A surface rich in charged and polar side chains is difficult to recognize, because each group that a binder buries gives up water and needs a partner in return. This site on a purine nucleoside phosphoramidase from Chlamydiota posed that problem: a helix end and nearby loops mixed lysines, acidic residues and an asparagine with a few aliphatic side chains. The binder was an antibody Fv.

Target sequence: MVTIFEKIINKEVSATILYEDDLVIAIKDKFPKAPVHLLIISKKVIESFQEIEKNDLSIVGKMIEVSQKLAKEFKIEKAYRLLTNVGEDAGQSIFHLHFHLLGGRVMSEDVID

Starting design: VH: EVQLQQSGPVLVKPGASVKISCKASGYTFTKYAMHWVRQSNGKSLEWIGRISTNSDATSYKHNFKDKASLTVDKSSSTAYMELHSLTSEDSAVYYCARVFPPYWGQGTTLTVSS VL: QAVVTQESALTTSPGETVTLTCRSSTGAVTEDNYANWVQEKPDHLFTGLIAGTSDRNPGVPARFSGSLIGDKAALTITGAQTEDEAIYFCALFYNDLRVFGGGTKLTVL

Predicted complex (target, then binder):
């Protein structure tokens, strides 16, 4: 079954696209958990962070670069949280590699929740 | 300019298979999925399915899963739909389409007649 | 099984504003249904008008706009013209599936 991220990548549904190249697409989260909540998504379907292979590292490098670029564009470069969930029990609901970039508010030291 | 150019009309006997082509131009083929739709009796539209032009992943409406097979040829920017085990009820005009932004092919008339 | 319902026919006059609607059997139409509008003119000529509820296709006249009104998706033609006489289909997205409405025949007299 094709994920919603694949549909966004294939332009089958709309999204607010903030960045796109051959390797990466970045969008606004539809249900933000912070004033700035962005998703940085690999165009290659990789199920999770744990499934990244050595040949995929250039894609991950680009995802990191785009995360930093967008943090600067959204004026959160001095205070943000970058995270990715691995597995259903850790809150992964879409099995397609993506980073959450969260910022624009004061965040607690609590790592969980 | 975005164009979706479909193959010409087809007349076949019941039980046959046909392959309809859809050649895309004016955009990067692999960035947009291709959708297929049919119009029976000049009225209702039915969504048949879609194919990712970069990964070849497909999804079909349940009643078309055994009727249609979608493929792509990236080198020629062409999408294909093969229709199997045709009956007179499959006579319709078939369209390829992009969805976002929306662009439609000119249609391919399929007539299944004994 | 989702059913998408449109008015079967509407009549308007040149210069008037007309709104066509698209209703879902599953509940209110939202942005997650990514409403798509296409125009069919004689000889099976389909022109894509709107995608993602409100994103007008390049080259489509500005008089065509898409929105959500109440629980429905809507296509509004502001200042209808005689060449707008056509059949208008909407399609709604449901997970991996798209479902078309029955189409609205718009007559411009």
């Amino acid at each position: 079954m094709v994920t919603i991220f694949e549909k966004i990548i294939n332009k089958e549904v709309s999204a607010t696209i903030l960045y796109e190249d051959d390797l990466v697409i970045a969008i606004k989260d539809k249900f933000p958990k912070a004033p700035v909540h962005l998703l940085i998504i690999s165009k290659k379907v990789i199920e999770s962070f744990q499934e990244i292979e050595k040949n995929d590292l250039s894609i991950v490098g680009k995802m990191i670069e785009v995360s930093q670029k967008l943090a600067k564009e959204f004026k959160i470069e001095k205070a943000y949280r970058l995270l990715t969930n691995v597995g259903e029990d850790a809150g992964q609901s879409i099995f397609h590699l993506h980073f959450h970039l969260l910022g624009g508010r004061v965040m607690s030291e609590d790592v969980i929740d | 300019e975005v164009q979706l150019q479909q193959s010409g009309p087809v007349l076949v006997k019941p039980g046959a298979s046909v392959k309809i082509s859809c050649k895309a131009s004016g955009y990067t083929f692999t960035k947009y999925a291709m959708h297929w739709v049919r119009q029976s009796n000049g009225k209702s539209l039915e969504w048949i399915g879609r194919i990712s032009t970069n990964s070849d992943a497909t999804s079909y409406k349940h009643n078309f899963k055994d009727k249609a097979s979608l493929t792509v040829d990236k080198s020629s920017s062409t999408a294909y739909m093969e229709l199997h085990s045709l009956t007179s009820e499959d006579s319709a005009v078939y369209y390829c389409a992009r969805v976002f932004p929306p662009y439609w092919g000119q249609g391919t008339t399929l007539t299944v007649s004994s | 099984q989702a059913v998408v319902t449109q008015e079967s026919a509407l009549t308007t006059s040149p210069g008037e504003t007309v709104t066509l609607t698209c209703r879902s059997s599953t509940g209110a139409v939202t942005e997650d249904n990514y409403a798509n509008w296409v125009q069919e003119k004689p000889d099976h000529l389909f022109t894509g008008l709107i995608a993602g509820t409100s994103d007008r296709n390049p080259g489509v006249p500005a008089r065509f706009s898409g929105s959500l009104i109440g629980d429905k998706a809507a296509l509004t033609i502001t200042g209808a013209q005689t060449e707008d006489e056509a059949i208008y289909f909407c399609a709604l997205f449901y997970n991996d599936l798209r479902v078309f409405g029955g189409g609205t025949k718009l007559t411009v007299l």

All structures and binding outcomes here were computed, and no affinity was measured. Binder residues are marked VH or VL, while unmarked residues belong to the target. Numbering runs sequentially along each chain and follows no antibody scheme.

## Step 1: VL Tyr34

VL Tyr34Leu was predicted to bind far worse than the starting design. In CDR-L1, the tyrosine had lain against Val13 and Ser14 and hydrogen-bonded to Lys30. Leucine offers neither a flat ring nor a polar group, which may have mattered, but the variant could not be placed reliably on the target.

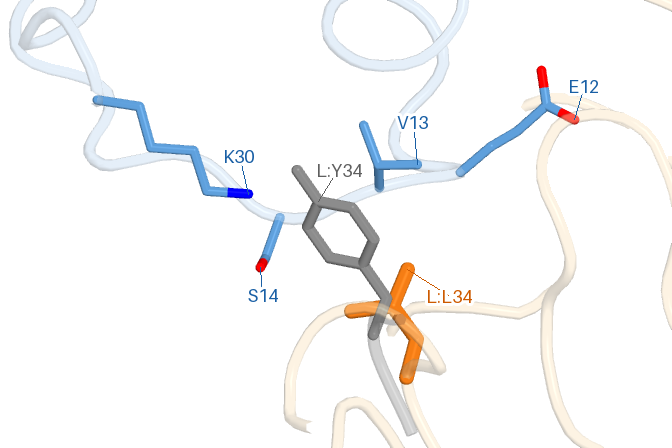
VL Tyr34Leu near target Val13, Ser14 and Lys30, with the old side chain gray, the new one orange and target residues blue. Only one of the repeated predictions is pictured each time, with dashes for its possible hydrogen bonds; the text follows the consensus of the predictions, so the two can differ.

## Step 2: VL Tyr34

With VL Tyr34Trp, predicted binding was essentially unchanged. The indole kept Val13 and reached Ile4, giving up Ser14 and Lys30. VL Asn95 gained a backbone hydrogen bond to Lys7, while VH Phe100 lost its bond to Lys11 and VL Phe93 left Lys7 and Val13. The exchanges apparently cancelled, and the starting design remained the running best.

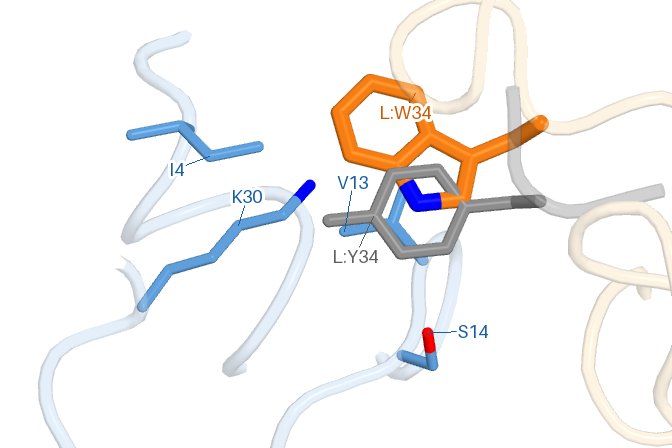
VL Tyr34Trp with target Ile4, Val13, Ser14 and Lys30.

## Step 3: Three CDRs

The combination VH Tyr32Pro/VH Phe100Asn/VL Asp55Tyr was predicted to bind worse. VH Tyr32 and VH Phe100 had both rested against Lys11, the latter also covering Val13 and Ser14, whereas VL Asp55 only grazed Ser14. Removing two rings plausibly cost nonpolar contact, but the pose was uncertain and no single mutation could be blamed.

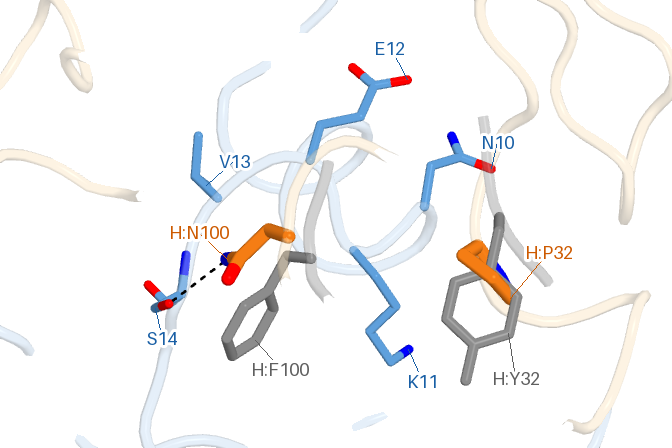
VH Phe100Asn and VH Tyr32Pro beside target residues Asn10 to Ser14.

## Step 4: VL Asp32

Predicted binding also fell with VL Asp32Tyr. The aspartate had formed a salt bridge with Lys30, which a neutral phenol cannot reproduce. That loss was a likely cause, although no dependable pose emerged to confirm it.

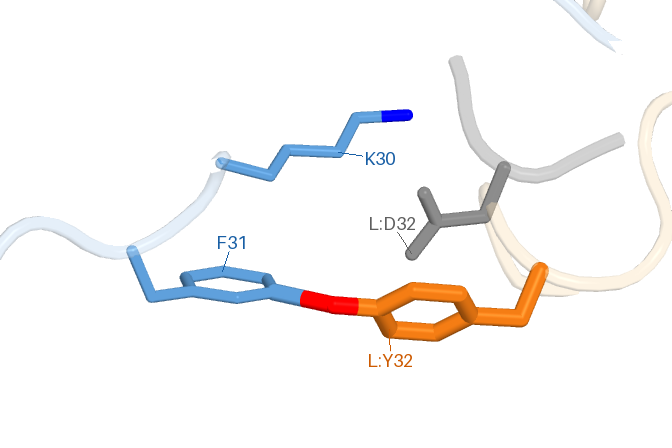
VL Asp32Tyr near target Lys30 and Phe31.

## Step 5: VL Gly52

VL Gly52Ile was predicted to bind worse. This CDR-L2 glycine had sat just within reach of Ser14. A branched hydrocarbon might have crowded the serine without pairing with its hydroxyl, but the modelled arrangement was too uncertain to tell.

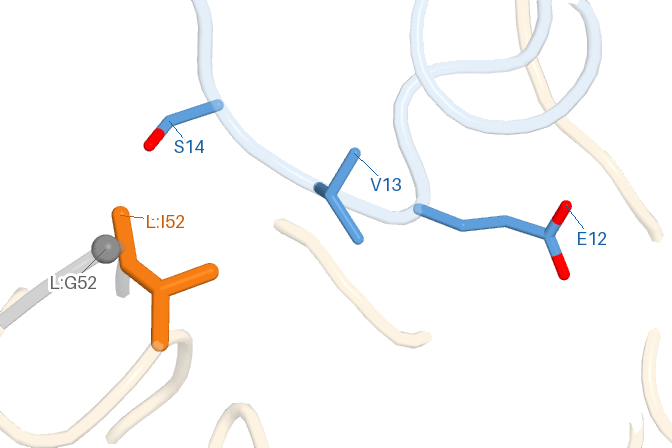
VL Gly52Ile beside target Glu12, Val13 and Ser14.

## Step 6: VH Lys31 and Val99

The pair VH Lys31Arg/VH Val99Lys was predicted to bind far worse and gave no trustworthy pose. VH Lys31 had brushed Ile9, Asn10 and Lys11, and VH Val99 had brushed Lys11 and Glu12. The first mutation conserved charge, while the second added a cation near Lys11 that may have been hard to bury. The starting design still stood.

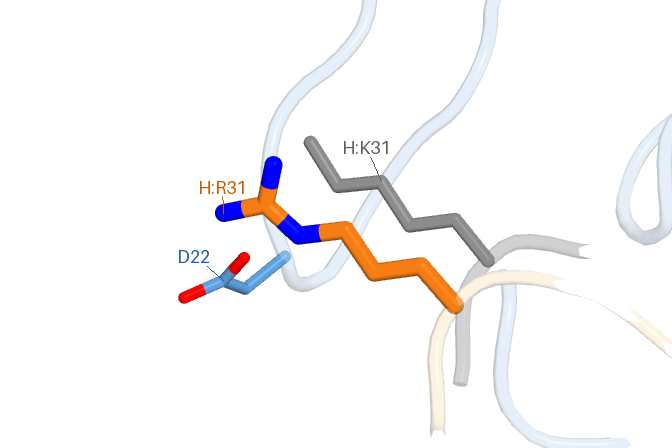
VH Lys31Arg near target Asp22, with the variant superimposed on the earlier design's pose.

## Step 7: VH Lys31 and Asp56

VH Lys31Tyr/VH Asp56Gly was predicted to bind far better and became the running best. Where the lysine had made only glancing contact, VH Tyr31 packed against Glu20 and Asp21, hydrogen-bonded to the side chain and backbone of Asp22, and made backbone hydrogen bonds to Asn10 and Lys11. VH Thr30 and VH Thr53 also gained bonds to Asn10. Hydrogen bonds were lost from VH His35 to Glu12, VH Phe100 to Lys11 and VL Tyr34 to Lys30.

VH residue 56 had no persistent contact in either form. The tyrosine was therefore the likelier source of the gain, though the two mutations were not separated.

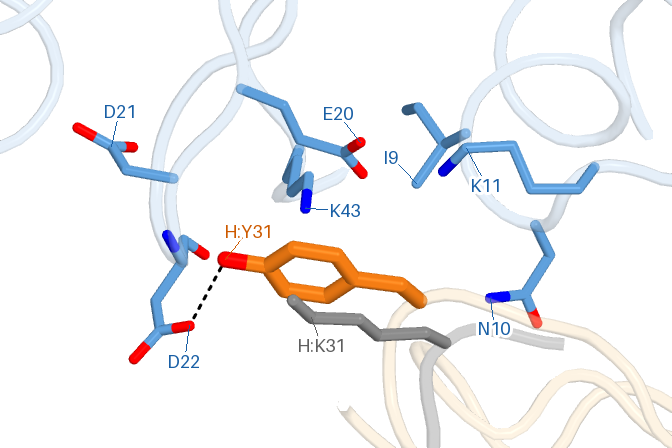
VH Lys31Tyr among target Asn10, Lys11, Glu20, Asp21 and Asp22.

## Step 8: Three VL positions

VL Tyr34Thr/VL Gly52Asn/VL Arg98Trp was predicted to bind about as well as the running best and was not kept. VL Thr34 let go of Val13 and Ser14, while VL Asn52 packed against Ser14 and hydrogen-bonded to it. VL Trp98 lacked the arginine's bond to the Glu12 backbone, and VH Phe100 left Ser14. The asparagine may have offset these losses; in this setting, at least, the ring at VL 34 was dispensable.

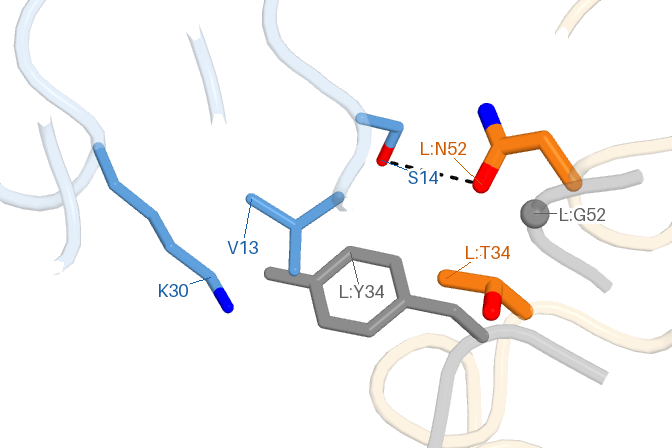
VL Tyr34Thr and VL Gly52Asn with target Val13, Ser14 and Lys30.

## Step 9: VH Phe100

Predicted binding improved with VH Phe100Leu, which was carried forward. In CDR-H3, leucine kept the packing against Lys11, Val13 and Ser14 but no longer touched Glu12. VH His35 now packed against that glutamate and recovered its hydrogen bond to it. The smaller hydrophobe apparently covered the loop while leaving room for a polar partner to reach the carboxylate.

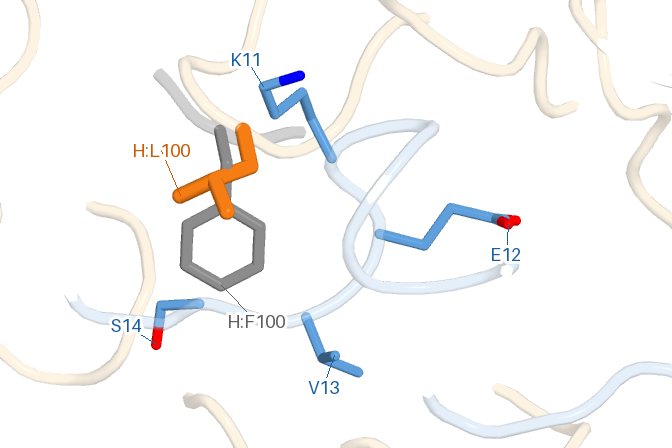
VH Phe100Leu against target Lys11, Glu12, Val13 and Ser14.

## Step 10: Three CDRs

VH Tyr31Asp/VH Leu100Lys/VL Arg98Trp was predicted to bind far worse, with no credible pose. The mutations put an acid where the ring had met the acidic Glu20 to Asp22 stretch, put a cation where leucine had met Lys11 and Val13, and removed a donor to the Glu12 backbone. Because VL Trp98 had been tolerated in step 8, repulsion at the VH positions seemed the likelier cause.

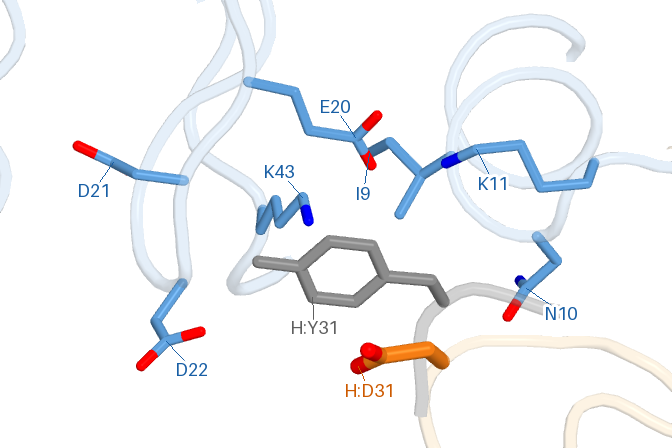
VH Tyr31Asp near target Lys11, Glu20, Asp21 and Asp22.

## Step 11: Three CDRs

A large drop in predicted binding followed VH Tyr31Leu/VH Ser52Thr/VL Asn95Arg. VH Leu31 merely skimmed Ile9 to Lys11, without the tyrosine's hydrogen bonds or its packing on Glu20. VH Thr52 lost the serine's bond to Asn10, VL Arg95 lost the backbone bond to Lys7, and VH Ala33 stopped packing on Asn10. A new backbone bond from VH Leu100 to Lys11 and added VL contacts with Ile4 and Phe31 evidently did not compensate.

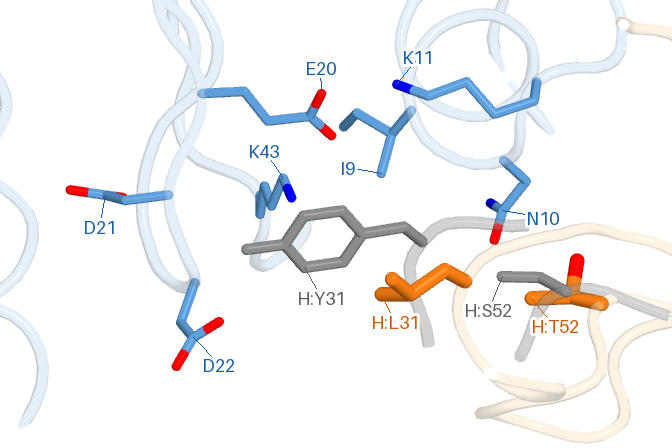
VH Tyr31Leu and VH Ser52Thr with target Ile9, Asn10, Lys11 and Glu20 to Asp22.

## Step 12: VH Tyr31 and Leu100

VH Tyr31Thr/VH Leu100Phe was predicted to bind far worse. The threonine packed only on Lys11, the restored phenylalanine covered Val13 and Ser14 but missed Lys11, and VH Ala33 no longer packed on Asn10. Reversing step 9 probably explained part of the decline. The rest suggested that a hydroxyl on a short side chain could not replace a ring reaching Glu20.

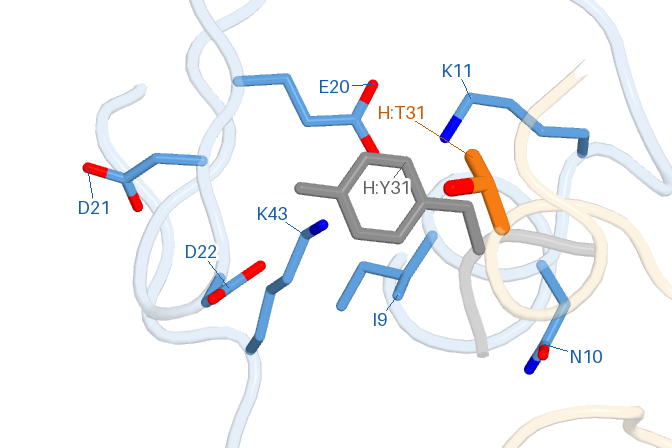
VH Tyr31Thr near target Asn10, Lys11, Glu20 and Asp22.

## Step 13: VH Arg50

VH Arg50Asn left predicted binding about level and was not adopted. In CDR-H2, the salt bridge to Glu12 became a neutral hydrogen bond, and VH His35 and VH Val99 stopped packing on that residue. Glu12 thus seemed content with a hydrogen-bond donor here, perhaps because an amide costs less to desolvate than a cation.

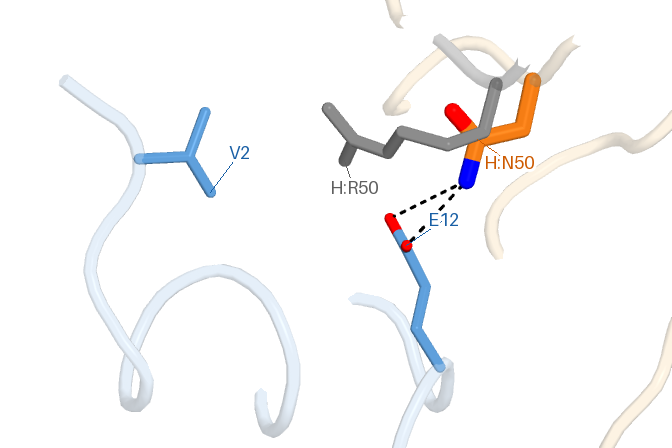
VH Arg50Asn with target Val2 and Glu12.

## Step 14: VH Ser59

The single mutation VH Ser59His was predicted to bind far worse. The serine had only grazed Val2, and the histidine made no lasting contact. VH Ala33 and VH Val99 lost their packing on Glu12, while VL Asp96 gained contact with Val2. These shifts hinted at an indirect disturbance but did not explain so large an effect.

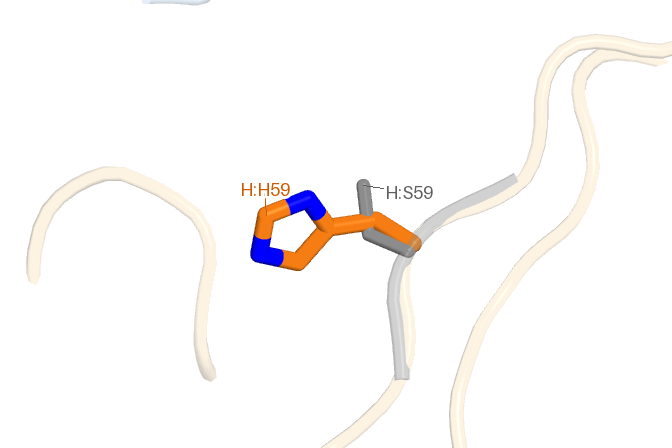
VH Ser59His, with the old binder superimposed on the new pose and no target residue near enough to draw.

## Step 15: Three CDRs

For VH Tyr31Ser/VH Arg50Trp/VL Phe93His, predicted binding was far worse and the pose unresolved. The mutations removed the ring that met Glu20, the salt bridge to Glu12 and the phenyl group against Lys7. Step 13 had shown the salt bridge to be replaceable, so the bulk of tryptophan or the shortness of serine may have mattered more.

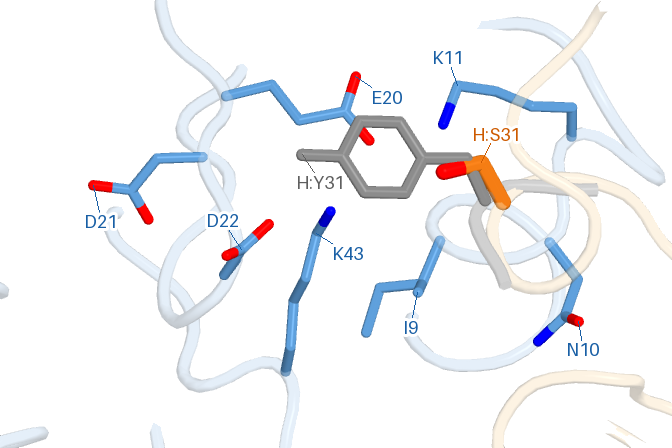
VH Tyr31Ser near target Asn10, Lys11, Glu20 and Asp22.

## Step 16: Three CDRs

VH Tyr31Phe/VH Thr53Ser/VL Phe93Leu was predicted to bind better and became the running best. VH Phe31 packed on Glu20 and Asp21 and kept the backbone bond to Lys11, without the bonds to Asn10 and Asp22. VH Ser53 lost its backbone bond to Asn10, and VL Leu93 left Lys7 to touch Glu12 and Val13 lightly. These mostly lost contacts did not explain the gain, nor could it be assigned to one mutation. They did suggest that the ring at VH 31 mattered more than its hydroxyl.

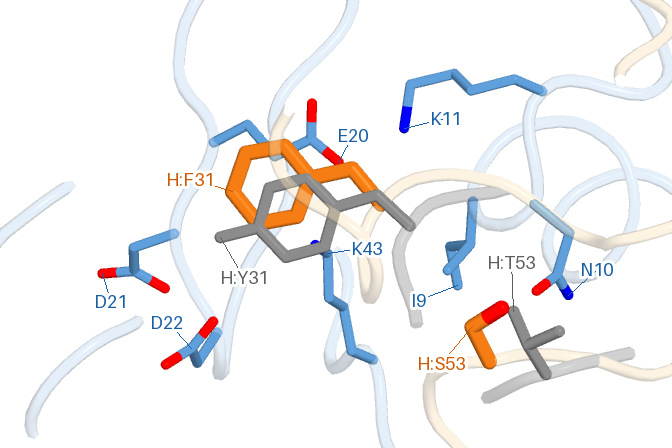
VH Tyr31Phe and VH Thr53Ser with target Asn10, Lys11 and Glu20 to Asp22.

## Step 17: CDR-H1

VH Thr30Gln/VH Phe31Ala/VH Ala33Leu was predicted to bind far worse and could not be positioned with confidence. VH Thr30 had been marginal, near Asp22, but VH Phe31 had supplied the packing on Glu20 and Asp21. VH Ala33 had fitted against Asn10 and Glu12, bonding backbone to backbone with the former. Losing the ring and crowding this close approach were both plausible causes.

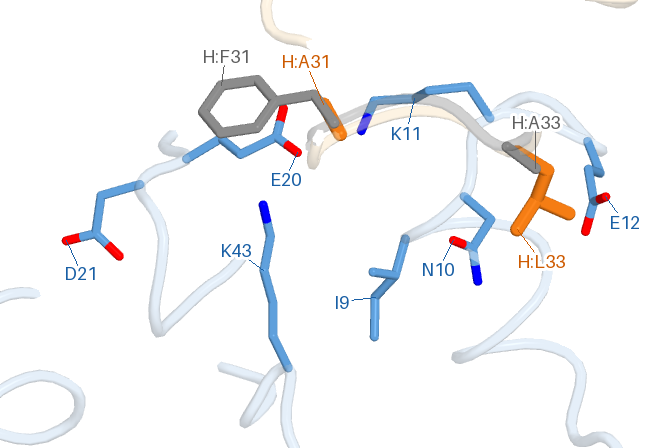
VH Phe31Ala and VH Ala33Leu near target Asn10, Glu12, Glu20 and Asp21, with the variant superimposed on the earlier design's pose.

## Step 18: VL Leu93

VL Leu93Tyr was predicted to bind worse. The tyrosine made more contact than the leucine, packing on Lys7 and Val13 and hydrogen-bonding to Glu12. Elsewhere, VH Thr30 bonded to Asp22 and VH Arg50 packed on Glu12, but VH His35 lost its bond to Glu12 and VH Val99 its packing there. The phenol may have displaced better partners of the glutamate.

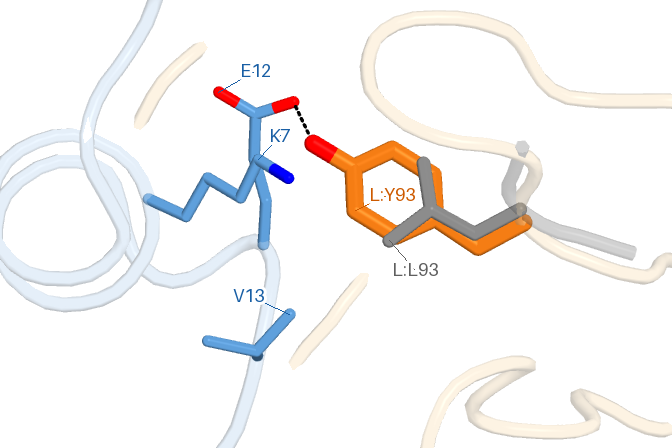
VL Leu93Tyr with target Lys7, Glu12 and Val13.

## What the target favored

The best design was that of step 16, carrying VH Lys31Phe/VH Thr53Ser/VH Asp56Gly/VH Phe100Leu/VL Phe93Leu. It was predicted to bind far better than the starting design, and its interface was modelled with confidence.

Final design: VH: EVQLQQSGPVLVKPGASVKISCKASGYTFTFYAMHWVRQSNGKSLEWIGRISSNSGATSYKHNFKDKASLTVDKSSSTAYMELHSLTSEDSAVYYCARVLPPYWGQGTTLTVSS VL: QAVVTQESALTTSPGETVTLTCRSSTGAVTEDNYANWVQEKPDHLFTGLIAGTSDRNPGVPARFSGSLIGDKAALTITGAQTEDEAIYFCALLYNDLRVFGGGTKLTVL

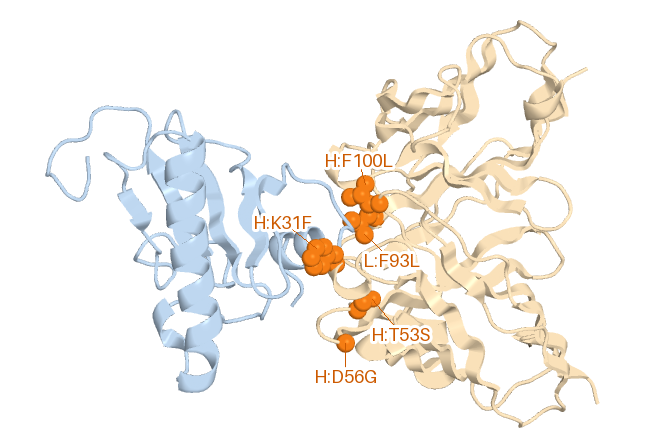
The whole final complex, with the target pale blue, the binder pale orange and side chains that differ from the start as orange spheres.

The predictions favored an aromatic ring at VH 31, lying against Glu20 and Asp21, and leucine at VH 100, covering Lys11, Val13 and Ser14. Small residues suited the approach to Asn10, where VH Ala33 bonded through its backbone and VH Ser52 through its hydroxyl. Glu12 was held by VH His35, a donor at VH 50 (arginine or asparagine) and packing from VH Val99, with VL Arg98 bonding to its backbone. VH Tyr32 on Lys11, VL Tyr34 on Val13 and the VL Asn95 backbone at Lys7 completed the interface.

The predictions disfavored nonaromatic residues at VH 31 and lysine at VH 99 or VH 100, although these were tested only in combinations. Among single mutations, they argued against histidine at VH 59, leucine at VL 34, isoleucine at VL 52 and tyrosine at VL 32 or VL 93. Extra contacts offered no predicted benefit when they came at the expense of the network around Glu12.